Interviewer: A phenylalanine on one helix of bacterial ribosome-binding factor A lies where this nanobody is modelled to dock. These are the starting sequences, each numbered sequentially, without an antibody scheme.

Target: MTSRRPHRIGEQIQKEISSLLTRGVKDPRIGFVTITGVDMTPDLHLAKVYYTVLGDETSRRDTEKGLKKAVPFLRHELGRRIRLRYTPDLMFVFDSTLDFGERIDNLLKQAAATRSEDDPEASPTD

Nanobody: QVQLQESGGGLVQAGGSLRLSCAASGSDFILDIMGWYRQAPGKLRELVAAIWLGGRTLYADSVKGRFTISRDNAKNTVYLQMNSLKAEDTAVYYCNAITFLSRKESEYWGQGTQVTVSS

Modelled complex:
């Protein structure tokens, strides 16, 4: 069942990459990233990691640069966390299909309308 | 599949404090956004606060400086510390969680917990 296995592995990779981005990567260019999905190639050699980031175009460009720079670290850590013969290459892809459902779209609109001072005072350590 | 259980509501005098908690169960995947909404009688449900997995927060203007949202990702639990409570904060408070998986979103709600602020 090859189509089910790539999907299951993609879900596992999504969990691991999300965890690593919150705890292991310290690049200030990386904004607030949400991983929206991981698509695996059938041979399991490539993971396309879809993401979104809050903020303006500058935040998006900076995040793209930071994620690209983080790929070697993330791939190395992923190889220690998953049990595959070959650790897949990682490619970060901005998720342009995030045409959110109404609830999420409203949440993001409210975030865009909120003053930025909320962000500096938040202490959201896990 | 995810179930959210709120706790910590109750009756409190104006100027007092309450701490709400919401624990998620029934799944092992990461909840990307968690938050609190509230609904007073005769009003629409409104956002109170939200917190992203990476720690970004968002607050309604009416609660800024008084309420603090936080989360414990290991426990899939979100908290709302409510200080300097006012009568206008009286409402049923609902926990919300949003997940992204396979480029699809899922949204989950708790049953709600009553907060009543007396003068």
């Amino acid at each position: 069942m090859t189509s089910r296995r790539p999907h299951r592995i993609g879900e596992q990779i999504q969990k691991e990459i999300s965890s690593l981005l919150t705890r292991g990567v310290k690049d200030p260019r990386i904004g607030f990233v949400t991983i929206t999905g991981v698509d695996m190639t059938p041979d399991l050699h490539l993971a396309k990691v879809y993401y979104t980031v809050l903020g303006d175009e500058t935040s998006r460009r900076d995040t793209e640069k930071g994620l690209k720079k983080a790929v070697p670290f993330l791939r190395h850590e992923l190889g220690r966390r998953i049990r595959l013969r070959y650790t897949p290459d990682l490619m970060f892809v901005f998720d342009s299909t995030l045409d959110f459902g109404e609830r999420i779209d409203n949440l993001l609109k409210q975030a865009a309308a909120t003053r930025s001072e909320d962000d500096p005072e938040a202490s959201p350590t896990d | 599949q995810v179930q959210l259980q709120e706790s910590g509501g109750g009756l409190v005098q104006a100027g007092g404090s309450l701490r709400l908690s919401c624990a998620a169960s029934g799944s092992d995947f990461i909840l990307d956004i968690m938050g609190w909404y509230r609904q007073a009688p005769g009003k629409l449900r409104e956002l109170v606060a939200a917190i992203w997995l990476g720690g970004r927060t968002l607050y309604a203007d009416s609660v800024k400086g008084r309420f603090t949202i936080s989360r414990d990702n290991a426990k899939n639990t979100v908290y709302l510390q409510m200080n300097s409570l006012k009568a206008e904060d009286t409402a049923v408070y609902y926990c919300n969680a949003i997940t992204f998986l396979s480029r699809k979103e899922s949204e989950y709600w708790g049953q709600g917990t009553q907060v009543t602020v007396s003068s």

What kind of evidence are we discussing?

Designer: Every structure and outcome is a computed prediction, untested by experiment. Each mutant of the binder is compared with the reference, the best design so far.

Interviewer: Take D28K/D32I in CDR1. D28 forms a salt bridge and backbone hydrogen bond with target K15, and D32 rests on target T34.

Designer: The pair is expected to reduce affinity. The pose shifts, and I32 still touches T34, but K28 has no steady partner. Reversing the charge that faces K15 is a plausible cause.

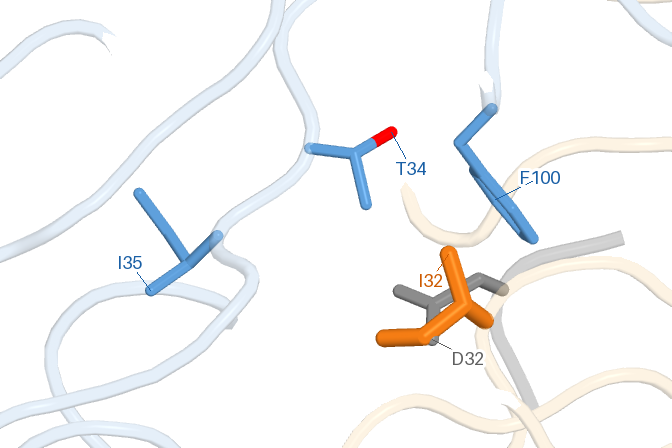
D32I near target T34 and I35, with the old side chain gray, the new orange and target residues blue. Each close-up shows one of several predicted models, with close polar atoms joined by dashes; the description keeps to bonds found in a majority of the models.

Interviewer: What about G55R/R103Y? In CDR2, G55 has no steady contact. In CDR3, R103 pairs backbones with target T36, lies on Y50, forms a salt bridge with D95 and hydrogen-bonds to T97.

Designer: It comes out behind in the prediction. Y103 keeps the backbone pairing and hydrogen-bonds to target D39, but loses D95 and T97. R55 also brings positive charge near target K26, so either substitution could be responsible.

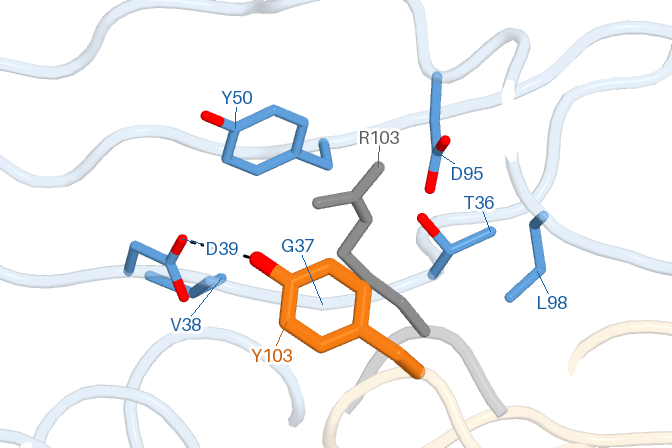
R103Y beside target T36, D39, Y50 and D95.

Interviewer: And F100H/E105S in CDR3? Binder F100 sits against target T34, T36, F100 and I104, its backbone bonded to Q14. E105 hydrogen-bonds to the target's G101 backbone.

Designer: The predicted effect is negative. The pose moves, H100 loses target F100 and I104, and S105 merely grazes target D99. The more polar histidine probably suits that hydrophobic patch less well, though the lost hydrogen bond may contribute.

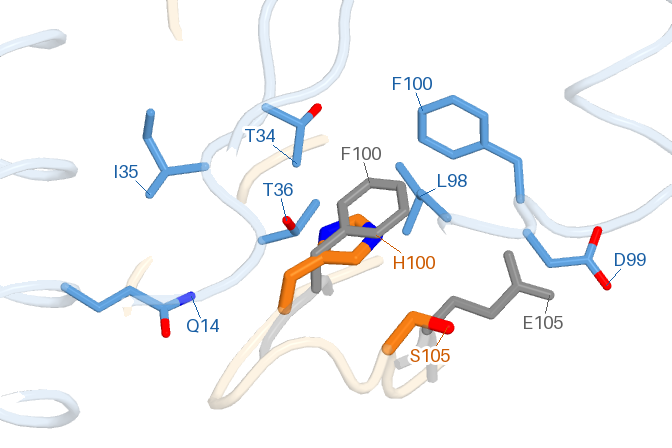
F100H/E105S near target Q14, T34, T36 and D99.

Interviewer: How does L53V/G55A fare? In CDR2, L53 leans on target S18 and T22, while G55 has no partner.

Designer: It is less likely to bind, by the model. V53 hardly reaches either residue, and A55 adds no contact. Valine may be too short here.

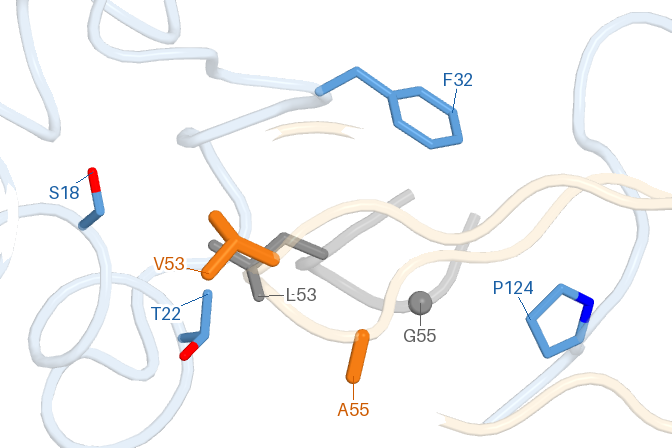
L53V/G55A near target S18 and T22.

Interviewer: Now G55A/E107S. The glycine makes no steady contact, and E107 in CDR3 forms a salt bridge with target R103.

Designer: This comes out ahead in the prediction and becomes the reference. Neither new residue holds the target, but the pose shifts. Binder I33 and W52 now meet target F100, and W52 hydrogen-bonds to T34, while I33 and L47 leave target L107. The new seating may outweigh the lost bridge, though neither substitution can be credited alone.

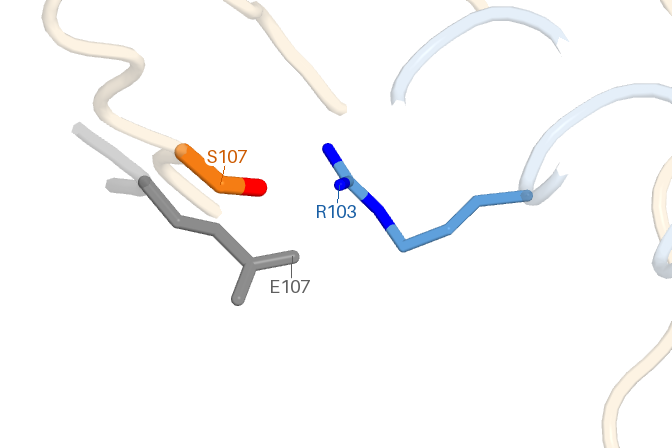
E107S beside target R103.

Interviewer: From there, D28E/R103I? D28 now only brushes target K15, while binder R103 engages target T36, Y50 and D95.

Designer: The predicted effect is strongly negative, and no reliable pose emerges. Isoleucine cannot form the salt bridge to D95, which may explain part of it.

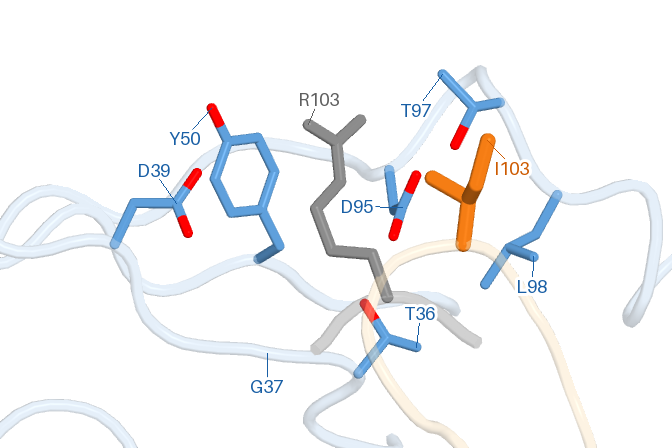
R103I laid onto the earlier design's pose, near target T36, Y50 and D95.

Interviewer: Suppose D28E/L101D instead. Alongside that faint D28 contact, L101 in CDR3 lies against target E11.

Designer: That is expected to reduce affinity sharply. E28 finds no steady partner, and D101 puts a negative charge beside E11. Repulsion is a likely contributor, although D28E is never assessed alone.

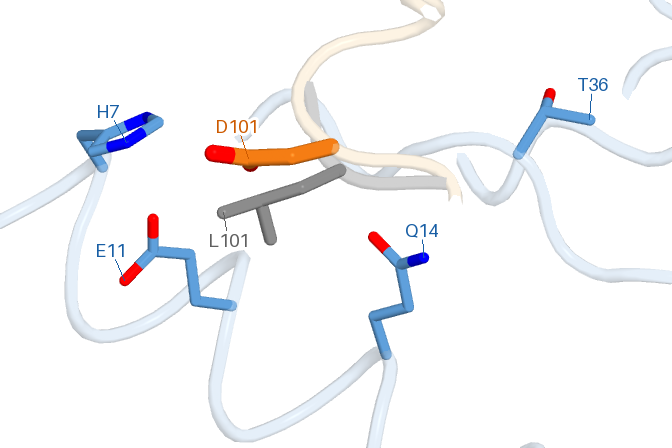
L101D near target H7, E11 and Q14.

Interviewer: What does L58Y do? This CDR2 leucine contacts target L108.

Designer: The mutant falls far behind in the prediction, with no dependable docking. Perhaps a broad aromatic ring cannot fit where leucine meets that helix.

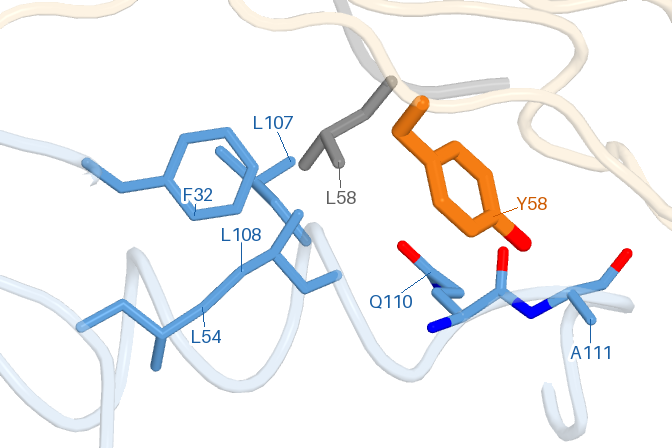
L58Y near target F32, L54 and L108.

Interviewer: Consider W52T/R56F, both in CDR2. W52 covers target F32, L54 and F100 and hydrogen-bonds to T34. R56 lies along target G31 and F32, bonding to the I30 and G31 backbone.

Designer: Binding is much less likely, by the model. In a shifted pose, T52 just skims target I104, while F56 touches target F32 and L54 without hydrogen bonds. Losing both the large ring and the backbone bonds probably loosens this loop.

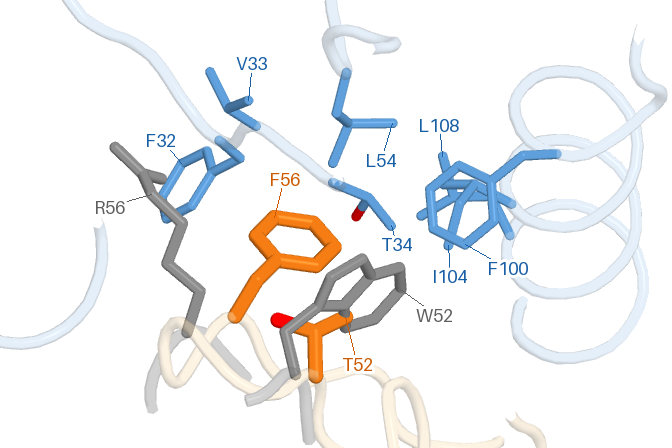
W52T/R56F near target F32, T34, L54 and F100.

Interviewer: And I33L, in CDR1, where the isoleucine touches target F100?

Designer: The predicted effect is large and negative. L33 adds contacts with target I104 and L107, yet binder W52 loses its bond to T34 and R56 its bond to target I30. The different branching seems to unsettle CDR2, so extra contact need not help.

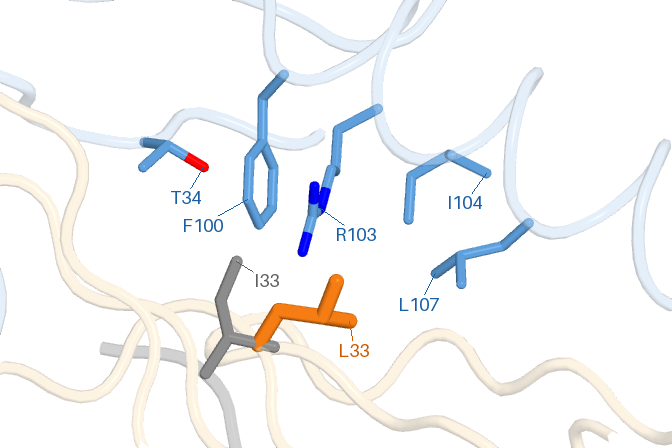
I33L beside target F100, I104 and L107.

Interviewer: How about D32N/L53V? D32 rests on target T34, and L53 on target S18.

Designer: It is expected to reduce affinity greatly. N32 stays on T34 and V53 makes a backbone hydrogen bond to target T22, but the pose shifts and binder I98 leaves target F100. Both mutants carrying L53V lose, which hints that leucine's reach matters without proving it.

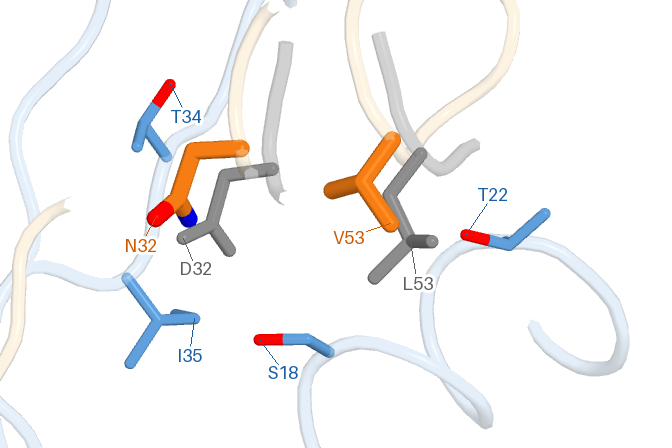
D32N/L53V near target S18, T22 and T34.

Interviewer: What happens with G54L? That CDR2 glycine scarcely touches target T22.

Designer: It is expected to enhance affinity, and joins the reference. The leucine nestles against target L21, T22, I30 and V33, apparently filling a mostly hydrophobic space that glycine leaves empty. Binder D28 regains its bridge to K15 and S102 bonds to target E11, though the W52 bond to T34 and the R103 bridge to D95 drop out.

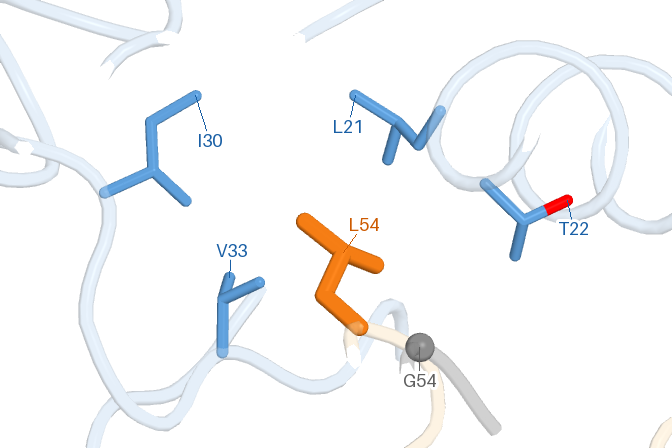
G54L among target L21, T22, I30 and V33.

Interviewer: Then F29I/T99S, in CDR1 and CDR3? Neither original residue has a steady target contact.

Designer: The predicted effect is positive, so both carry forward. The replacements have no steady contact either, but binder W52 recovers target T34 and binder I98 returns to target F100, while binder L54 loses V33. The loops may settle differently, but the contacts give no direct explanation.

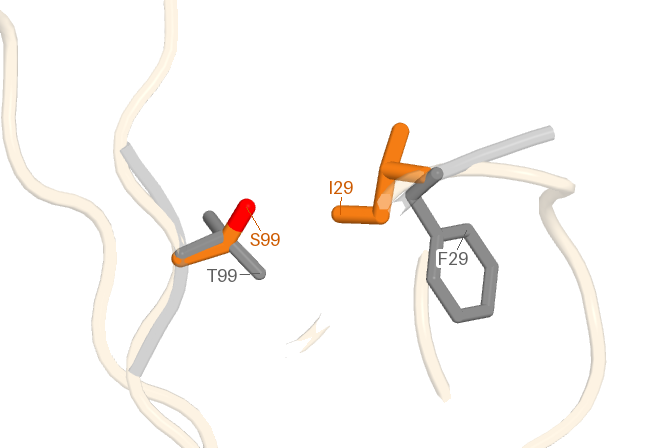
F29I/T99S, with no target residue close enough to draw.

Interviewer: What of R103T? In this reference, the binder's arginine engages target T36, Y50, D95 and T97.

Designer: It comes out far behind in the prediction. The pose shifts, and threonine keeps the T36 backbone pairing and touches target F100, but loses the other three partners. With a single substitution, this is good evidence that arginine's length and charge matter.

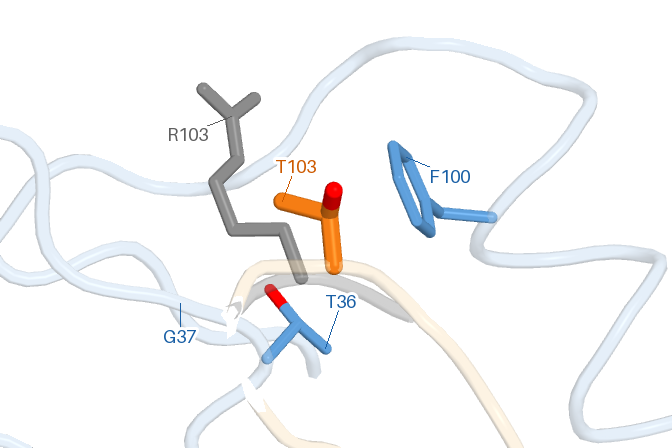
R103T near target T36, G37 and F100, with the old binder laid onto the new pose.

Interviewer: And Y59F, in CDR2, where the tyrosine only grazes target L108?

Designer: Predicted affinity is essentially unchanged, and the reference stands. Phenylalanine makes the same faint contact, so the hydroxyl appears to contribute little.

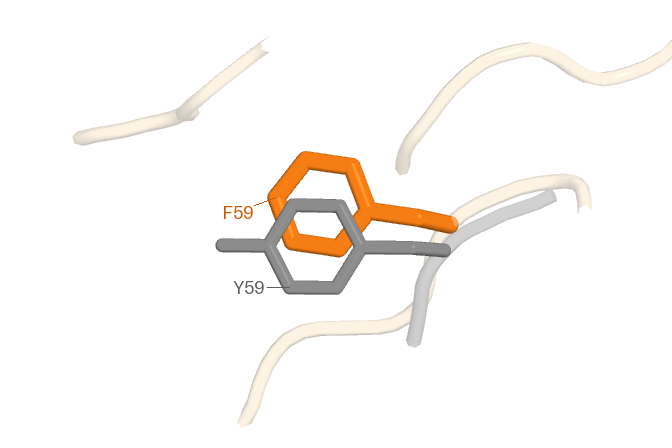
Y59F, with no target residue near enough to show.

Interviewer: What about L54F/L58F? Binder L54 touches target L21, and binder L58 meets target F32, L54 and L108.

Designer: The mutant is far less likely to bind, by the model, and has no trustworthy pose. The rings may be too bulky, as L58Y also suggests, but the effect of L54F cannot be separated out.

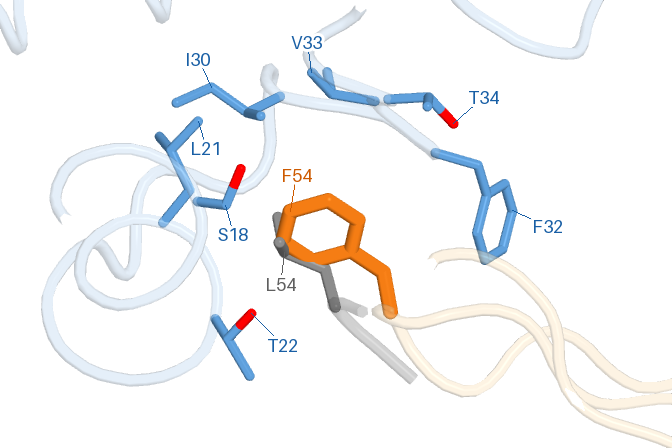
L54F near target L21, T22, I30 and V33.

Interviewer: Which design is best overall?

Designer: The one carrying F29I/G54L/G55A/T99S/E107S. It comes out far ahead of the start in the prediction, with a confidently modelled interface.

Final nanobody: QVQLQESGGGLVQAGGSLRLSCAASGSDIILDIMGWYRQAPGKLRELVAAIWLLARTLYADSVKGRFTISRDNAKNTVYLQMNSLKAEDTAVYYCNAISFLSRKESSYWGQGTQVTVSS

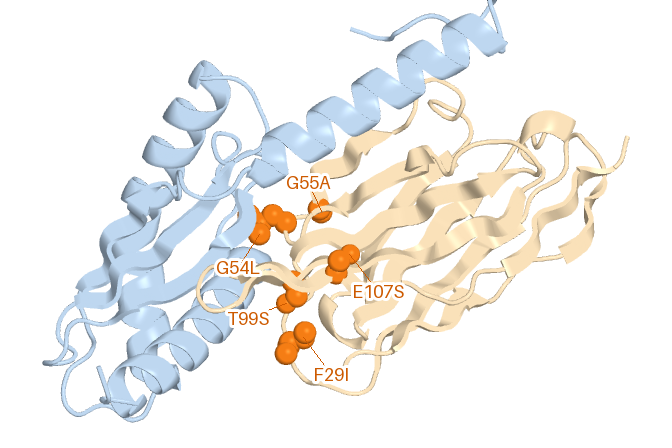
The final complex, with the target pale blue, the binder pale orange and side chains that differ from the start as orange spheres.

Interviewer: So what does this target want from a binder?

Designer: The predictions favor hydrophobic side chains of the proper shape. The binder's I33, I98 and F100 gather around target F100, and its W52 and L58 cover target F32 and L54. Leucines at binder positions 53 and 54 meet the helix bearing S18, L21 and T22.

Polar contacts surround that core. Binder R103 pairs with the target's T36 backbone and reaches D95, binder R56 bonds to the backbone of target P28 and I30, and binder D28 meets target K15.

The predictions most clearly disfavor tyrosine at binder position 58, leucine at 33 and a short side chain at 103. More tentatively, since these come from paired substitutions, they argue against shrinking binder W52 or L53, making binder F100 polar, or placing like charges beside target E11, K15 or K26.